# Nanobody swaps against an archaeal DNA repair methyltransferase

The target is an archaeal methylated-DNA--[protein]-cysteine S-methyltransferase.

Target sequence: MNSLKEILGRRVFVKFLLQNNDVIAYAWHYTKERALNHMRRIMDYHLLEGKISSSRNLEEWLAKRLREVLIDGKRFRLPEIEYKNRRVYIELTKVPHGETITYGELSKRAGIRYPEMLVTLMRNPLQVLIPCHRLLTKRGTLMGFYPLGKEVKKQLLEMEMKSNKVDPIEM

Starting nanobody, numbered sequentially rather than by an antibody scheme: EVQLVESGGGVVQPGGSLRLSCVASRINLSTLIMAWYRQTPGNQRDWLATIDSDGDEKYADSVKGRFTVSRDNAKNTVYLQMNSLRPEDTALYYCRDLTYEYWGQGTLVTVSS

Modelled complex:
């Protein structure tokens, strides 16, 4: 709770979807009911099945993964799950820590029509680990950040700017 | 429960204009990404325009420069202004909420001489 609250800037409730003890999706929101409803939308969209769970251990696991992506600049490795429009998520994981691309460029890279790409983003099964916060409009605005809101996205981007450790020479 | 209701369709001559409205009930549009589509018989729904919660607009090439999407959050309404209408714009026009994927019932636009 507190480590997720520090990362996201607000308290959230999280539901996890497990297959064979692996997390294949999570959904968060400001109430337990809304988190569960969001998880159901993710499951319906991607045709996913599994055990829905919540625990302190799962939240600690998530907080650690989030710090690795947001602070340490680690590229998240997408699990071998057949998420719908998976190419959108693959291309998004290629956006480096502390950088952004436009929604239009993501649509082009993924080969997915713009409105369908937006829906796919709002059903992100591993939000932030698949770095949906690294997107801006062509005019440089945030557009949105479903379900937690644009202020959370702003905080995540600011966190990456403060902790930007990507150095091309150190590759 | 949640309803999106389009209106403003009708018959218009080529070169004419129409303004479509999409009024939402039981859902607040102010934080949603809204879109307009159209459909001719036997075909898939074609995307026309998207407007996000900040008011940023994106258009399909086929309507860019002729159609304008806008929103009035105080009225919980999204609009599609259609100018320089052509016979090939004849279709059933739908609004859609991309966030929760609600659709309206559609409003018919017929462009004929």
């Amino acid at each position: 709770m507190n480590s997720l609250k520090e990362i996201l800037g607000r308290r959230v409730f999280v539901k996890f979807l497990l297959q064979n003890n692996d997390v294949i999706a999570y959904a968060w929101h400001y109430t337990k009911e809304r988190a569960l409803n969001h998880m159901r939308r993710i499951m319906d969209y991607h045709l996913l099945e599994g055990k829905i769970s919540s625990s302190r251990n799962l939240e600690e696991w998530l907080a650690k993964r989030l710090r690795e992506v947001l602070i340490d600049g680690k590229r998240f490795r997408l699990p071998e799950i057949e998420y719908k429009n998976r190419r959108v998520y693959i291309e998004l994981t290629k956006v480096p820590h502390g950088e952004t691309i436009t929604y239009g460029e993501l649509s082009k890279r993924a080969g997915i029509r713009y409105p369908e790409m937006l829906v796919t983003l709002m059903r992100n099964p591993l939000q932030v680990l698949i770095p949906c916060h690294r997107l801006l409009t062509k005019r440089g605005t945030l557009m949105g950040f479903y379900p937690l809101g644009k202020e959370v996205k702003k905080q995540l981007l600011e966190m990456e700017m403060k902790s930007n450790k990507v150095d091309p020479i150190e590759m | 429960e949640v309803q999106l209701v389009e209106s403003g369709g009708g018959v218009v001559q080529p070169g004419g204009s129409l303004r479509l409205s999409c009024v939402a009930s039981r859902i607040n549009l102010s934080t949603l990404i809204m879109a307009w589509y159209r459909q001719t018989p036997g075909n898939q729904r074609d995307w026309l325009a998207t407007i996000d919660s900040d008011g940023d607009e994106k258009y399909a090439d086929s309507v860019k420069g002729r159609f304008t999407v806008s929103r009035d959050n105080a009225k919980n309404t999204v609009y599609l202004q259609m100018n320089s209408l052509r016979p090939e714009d004849t279709a059933l026009y739908y609004c859609r909420d991309l966030t929760y994927e609600y659709w309206g019932q559609g409003t018919l636009v017929t462009v004929s001489s």

Every structure and every effect on binding here is a model's estimate, presumably a sensible one, and none has been measured.

## Round 1: T99V

In the binder's CDR3, T99 rests against the target's M122 and Y146, and its backbone hydrogen-bonds to R123. What happens if valine replaces it?

Prediction: Binding is predicted to stay about the same, so the starting design remains the reference, the best design so far. V99 keeps all these contacts, though the binder's I33 loses M143 and its D56 loses a hydrogen bond to T137. Valine has nearly the shape of threonine, which suggests that the hydroxyl is dispensable.

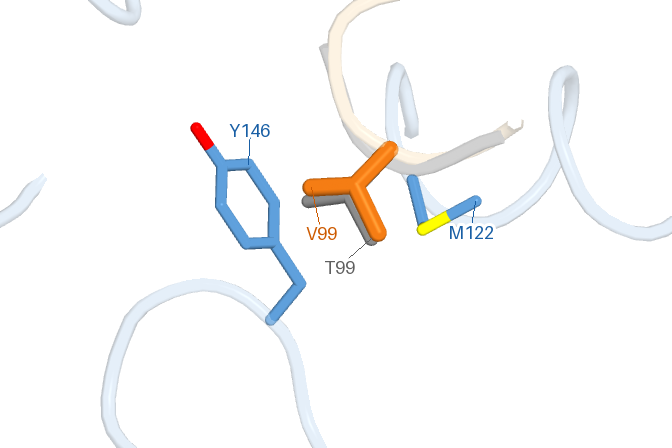
T99V beside M122 and Y146, with the old side chain in gray, the new one in orange and target residues in blue. Throughout, dashed lines are the polar contacts of just the one model drawn; the text follows the consensus of the predictions, so the two can differ.

## Round 2: D52W+T99Q

The binder's D52, in CDR2, touches the target's M143, while T99 meets M122, Y146 and R123. How do two larger side chains fare?

Prediction: The pair is predicted to impair binding severely and is dropped. The model cannot place the binder reliably, so there are no new contacts to read. Crowding is plausible, but neither swap can be blamed individually.

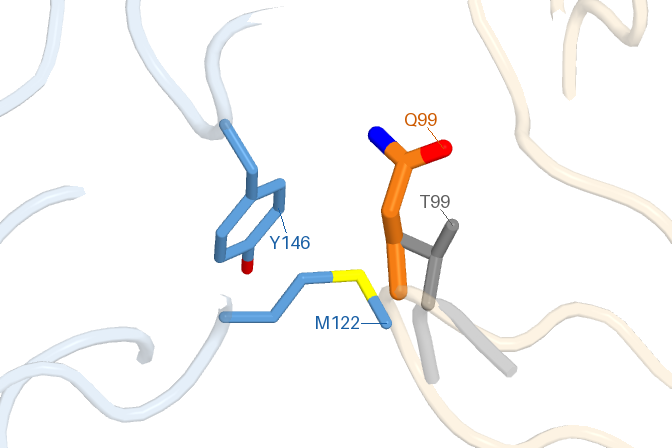
T99Q with the target's M122 and Y146.

## Round 3: S53W

S53 in CDR2 hydrogen-bonds to the backbone of the target's M143. What comes of exchanging this small polar residue for tryptophan?

Prediction: S53W is predicted to improve binding and becomes the reference. W53 lies against the target's M122, M143, G144 and Y146. Its broad ring probably covers enough of this largely nonpolar patch to outweigh the lost hydrogen bond, along with the loss of the I33 contact with M143 and the D56 bond to T137.

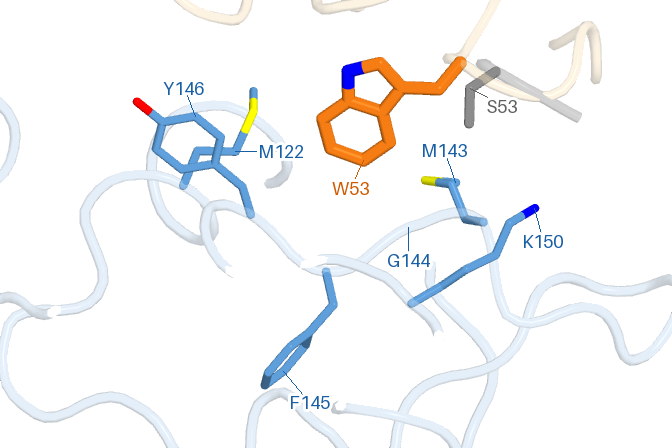
S53W among the target's M122, M143, G144, F145, Y146 and K150.

## Round 4: T99W

The binder's T99 also touches the target's M122 and Y146, with a backbone bond to R123. What does tryptophan do here?

Prediction: This swap is predicted to impair binding sharply, and the reference stands. W99 has the same partners as threonine and keeps the backbone bond, so the contacts do not explain the drop.

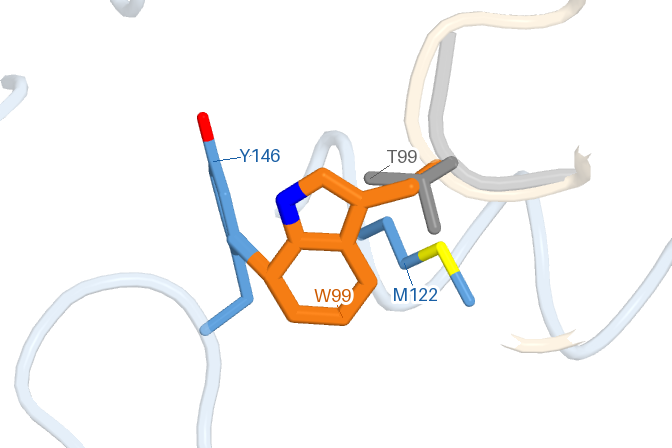
T99W next to the target's M122 and Y146.

## Round 5: W53I

The binder's W53 spans the target's M122, M143, G144 and Y146. How does isoleucine, smaller but still hydrophobic, compare?

Prediction: W53I is predicted to impair binding greatly, so tryptophan stays. No dependable complex emerges. Hydrophobicity alone seems insufficient: branched isoleucine may offer neither the flat surface of tryptophan nor the hydrogen bond of serine.

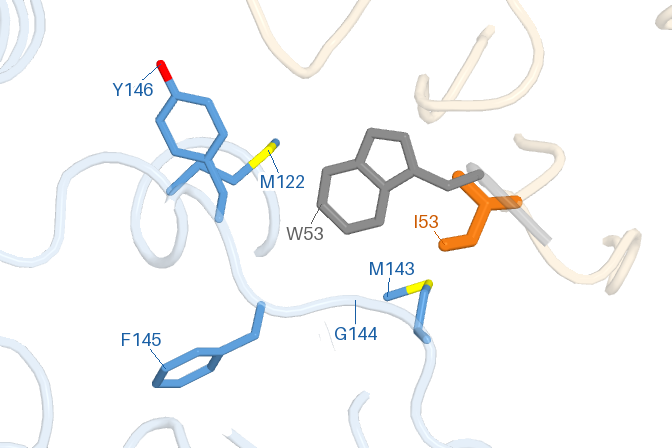
W53I with the target's M122, M143, G144, F145 and Y146.

## Round 6: D54Y+L98V

D54 in CDR2 forms a salt bridge with the target's K150, and L98 in CDR3 nestles against P115, L118 and V119. What follows from tyrosine at the first site and valine at the second?

Prediction: Together they are predicted to impair binding heavily, and neither is kept. The binder's position becomes uncertain. Losing the charge pair, shortening a hydrophobic side chain or both could be responsible.

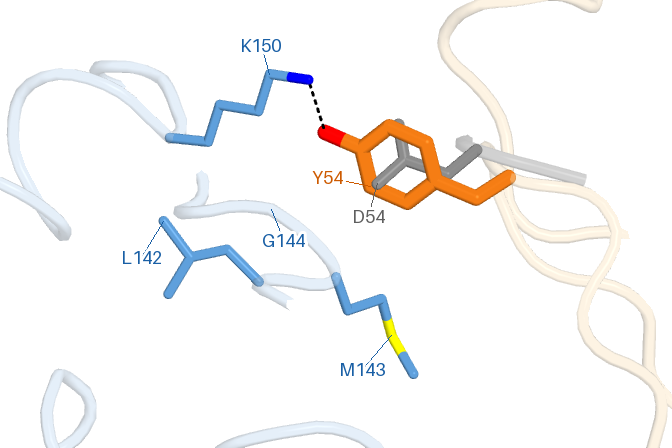
D54Y near the target's L142, M143, G144 and K150.

## Round 7: K58F

K58 in CDR2 leans on the target's Y114. How does phenylalanine fare beside that aromatic ring?

Prediction: A large impairment of binding is predicted, and the reference is unchanged. The model finds no convincing arrangement of the two proteins. A rigid, nonpolar ring may fit poorly where flexible lysine could adjust.

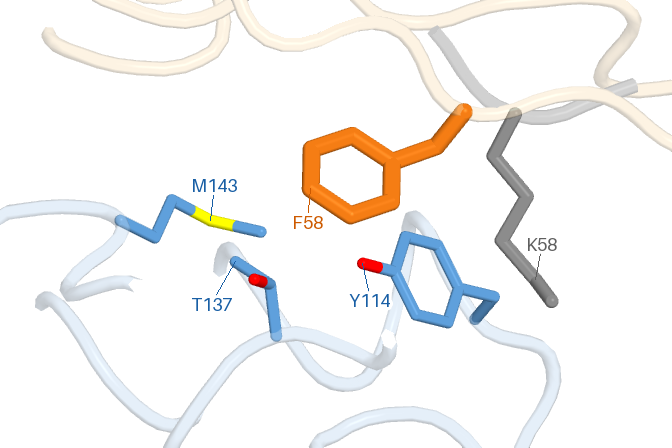
K58F with the target's Y114, T137 and M143.

## Round 8: K58E

The binder's K58 still touches the target's Y114. What if its charge is reversed?

Prediction: The reversal is predicted to improve binding, and E58 joins W53 in the reference. It keeps the Y114 contact and forms a salt bridge with the target's K138. The binder's T50 now reaches Y114, and D56 touches and hydrogen-bonds to T137. An acid probably suits the neighborhood of K138 better than another positive charge does.

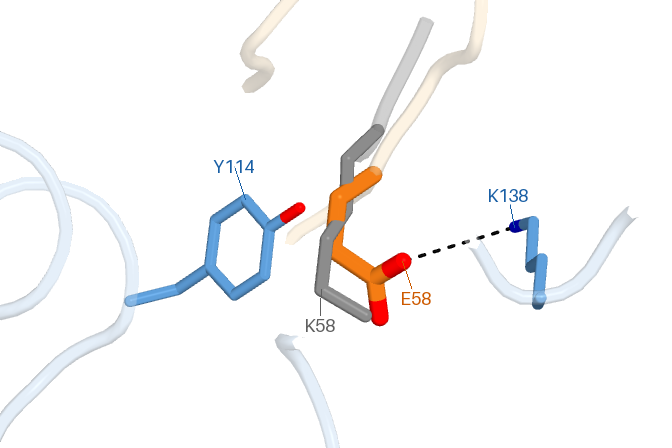
K58E beside the target's Y114 and K138.

## Round 9: T50V+D56V

In CDR2, T50 touches the target's Y114. D56 hydrogen-bonds to T137 and T141, sits against T137 and R139, and forms a salt bridge with R139. What is the effect of making both valine?

Prediction: The two swaps are predicted to improve binding and both enter the reference. V50 contacts Y114 and P115, while V56 lies along K138 and R139. In the binder's framework, D46 gains a salt bridge to the target's R113, which W47 also touches. Meanwhile, I33 loses L118 and W53 loses M122. Added nonpolar contact and the link to R113 may outweigh the lost polar bonds, but the credit cannot be divided between the swaps.

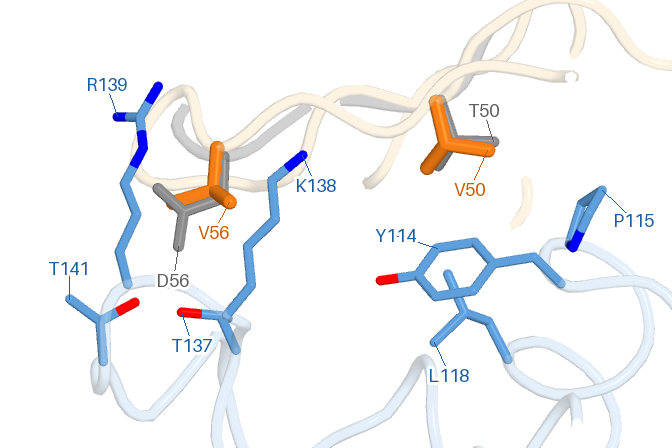
T50V+D56V with the target's Y114, P115, L118, T137, K138, R139 and T141.

## Round 10: T99W

The binder's T99 still meets the target's M122 and Y146 and bonds to R123 through its backbone. How does tryptophan fare now that positions 50, 56 and 58 have changed?

Prediction: This time, predicted binding is essentially unchanged, and T99 stays. W99 keeps those contacts and also lies against R41 and R123, while the binder's I33 regains L118. The contrast with round 4 suggests that tolerance for bulk here depends on the rest of the interface.

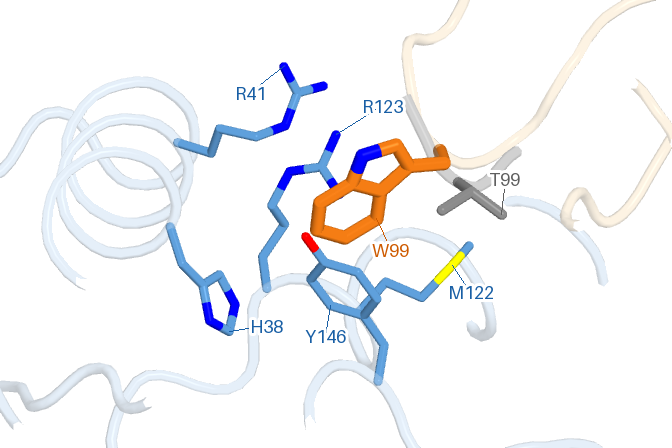
T99W among the target's H38, R41, M122, R123 and Y146.

## Round 11: V56P+L98E

The binder's V56 adjoins the target's K138 and R139, and L98 contacts P115, L118 and V119. What do proline and glutamate do in their places?

Prediction: The combination is predicted to impair binding drastically and is discarded. No trustworthy placement results. Proline could distort CDR2, and glutamate would bring a charge to a nonpolar patch; either might account for the result.

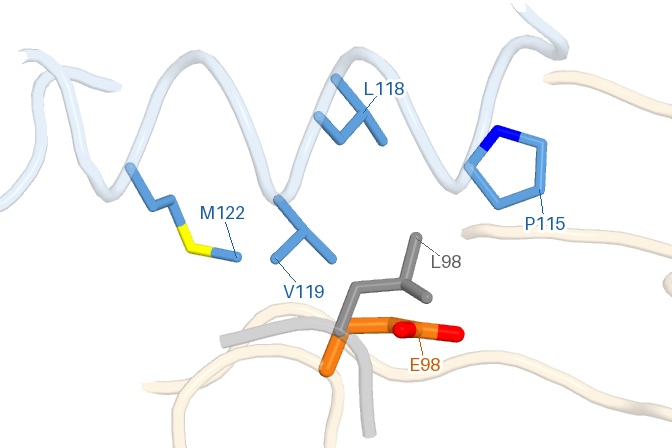
L98E facing the target's P115, L118, V119 and M122.

## Round 12: E58S

The binder's E58 touches the target's Y114 and pairs with K138. How does a short, neutral serine compare?

Prediction: Serine is predicted to impair binding, so E58 remains. S58 still touches Y114, but the salt bridge disappears, as does a backbone hydrogen bond from the binder's E57 to K138. V50 also loses P115, and V56 loses R139. Serine may be too short to supply a substitute interaction that steadies this stretch.

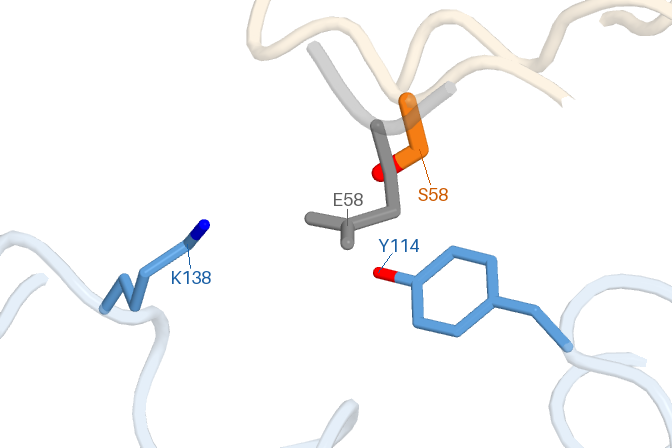
E58S with the target's Y114 and K138.

## Round 13: D52H

The binder's D52 contacts only the target's M143. What changes with histidine?

Prediction: Little change in binding is predicted, and D52 is retained. H52 keeps M143, reaches Y114 and L118, and hydrogen-bonds to Y114. The binder's D54 gains contact with M143 but loses its salt bridge to K150, so gains and losses may cancel.

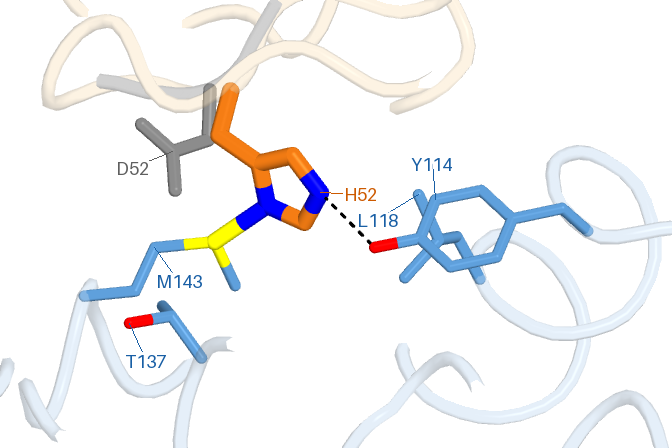
D52H among the target's Y114, L118, T137 and M143.

## Round 14: T99N+Y100S

In CDR3, T99 meets the target's M122, Y146 and R123, and Y100 rests against R41 and Y146. What happens with asparagine and serine?

Prediction: The pair is predicted to impair binding strongly and is set aside. N99 keeps the old contacts and adds a hydrogen bond to R123, but S100 makes no lasting contact. Farther away, the binder's W47, V50 and V56 lose R113, P115 and R139 respectively, D54 presses against K150, and the binder's K64 approaches the like-charged K138. Losing the aromatic ring is a plausible cause, though this round does not isolate it.

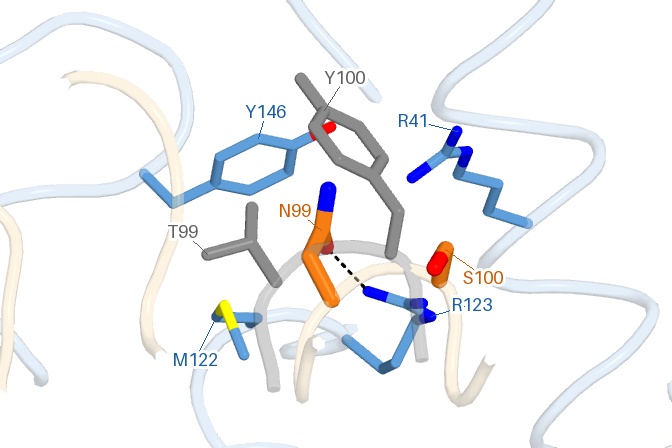
T99N+Y100S with the target's R41, M122, R123 and Y146.

## Round 15: Y100Q

The binder's Y100 lies against the target's R41 and Y146. How does glutamine fare as the only swap?

Prediction: Y100Q is predicted to impair binding, and tyrosine is kept. Q100 only grazes R41. Although E58 gains closer contact with K138, L98 loses L118, and T99 loses both M122 and its backbone bond to R123. The ring therefore seems to help seat the neighboring CDR3 residues.

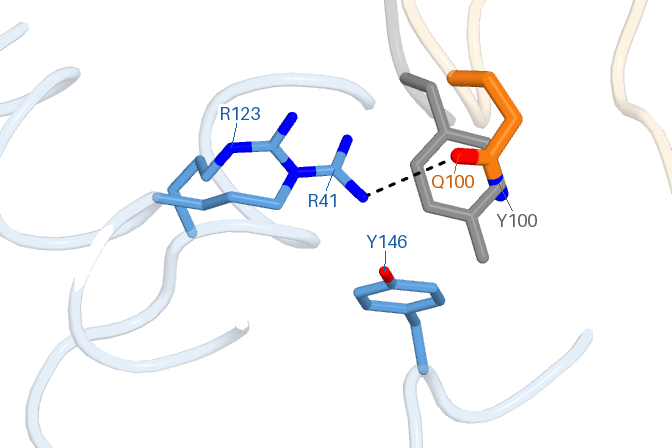
Y100Q near the target's R41, R123 and Y146.

## Round 16: E58N

The binder's E58 contacts the target's Y114 and forms a salt bridge with K138. What does neutral asparagine do?

Prediction: Binding is predicted to hold roughly steady, and the reference keeps E58. N58 gives up the salt bridge but touches and hydrogen-bonds to Y114. The binder's I33 and W53 recover L118 and M122 respectively, and D54 bonds to T141. These gains may compensate, so a negative charge does not appear essential.

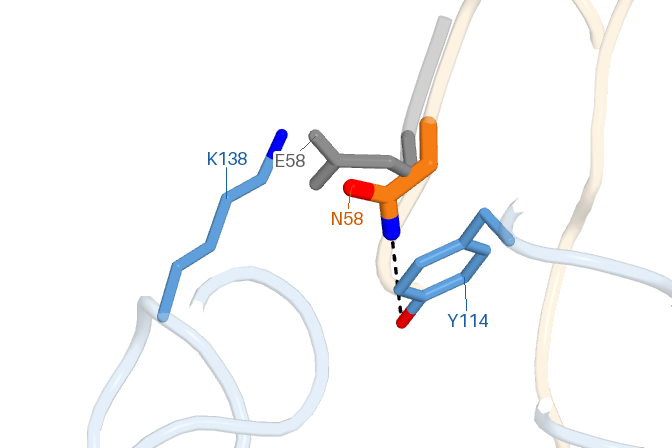
E58N beside the target's Y114 and K138.

## What this target wants

The best design overall is the reference from round 9, carrying T50V+S53W+D56V+K58E. It is predicted to bind far better than the start, with a confidently modelled interface.

Final sequence: EVQLVESGGGVVQPGGSLRLSCVASRINLSTLIMAWYRQTPGNQRDWLAVIDWDGVEEYADSVKGRFTVSRDNAKNTVYLQMNSLRPEDTALYYCRDLTYEYWGQGTLVTVSS

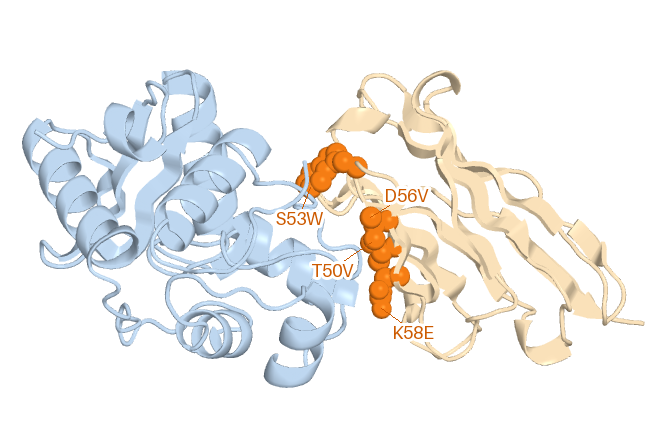
The final complex, with the target in pale blue, the binder in pale orange and the side chains that differ from the start as orange spheres.

In CDR2, the predictions favor tryptophan at binder position 53, against the target's M143 and G144. Position 58 suits a polar residue able to bond with K138 or Y114, such as glutamate or asparagine. Valines at 50 and 56 are favored as a pair, and position 52 accepts aspartate or histidine.

In CDR3, they favor keeping tyrosine at 100 against the target's R41 and Y146. Position 99 bonds to R123 through its backbone and accepts threonine or valine, while tryptophan is tolerated in only one of two backgrounds. L98 matches the nonpolar patch of P115, L118 and V119, although it is never swapped alone.

Supporting contacts come from the binder's I33 on M122 and M143, and from its Y37 and W47 around P115. Salt bridges link the binder's D46, D54 and E101 to the target's R113, K150 and R123 respectively, with their individual worth untested.

The predictions argue against isoleucine at 53, phenylalanine or serine at 58, and glutamine at 100. They also disfavor D52W+T99Q, D54Y+L98V, V56P+L98E and T99N+Y100S as pairs. Extra contacts alone, as with H52 and W99, need not improve predicted binding.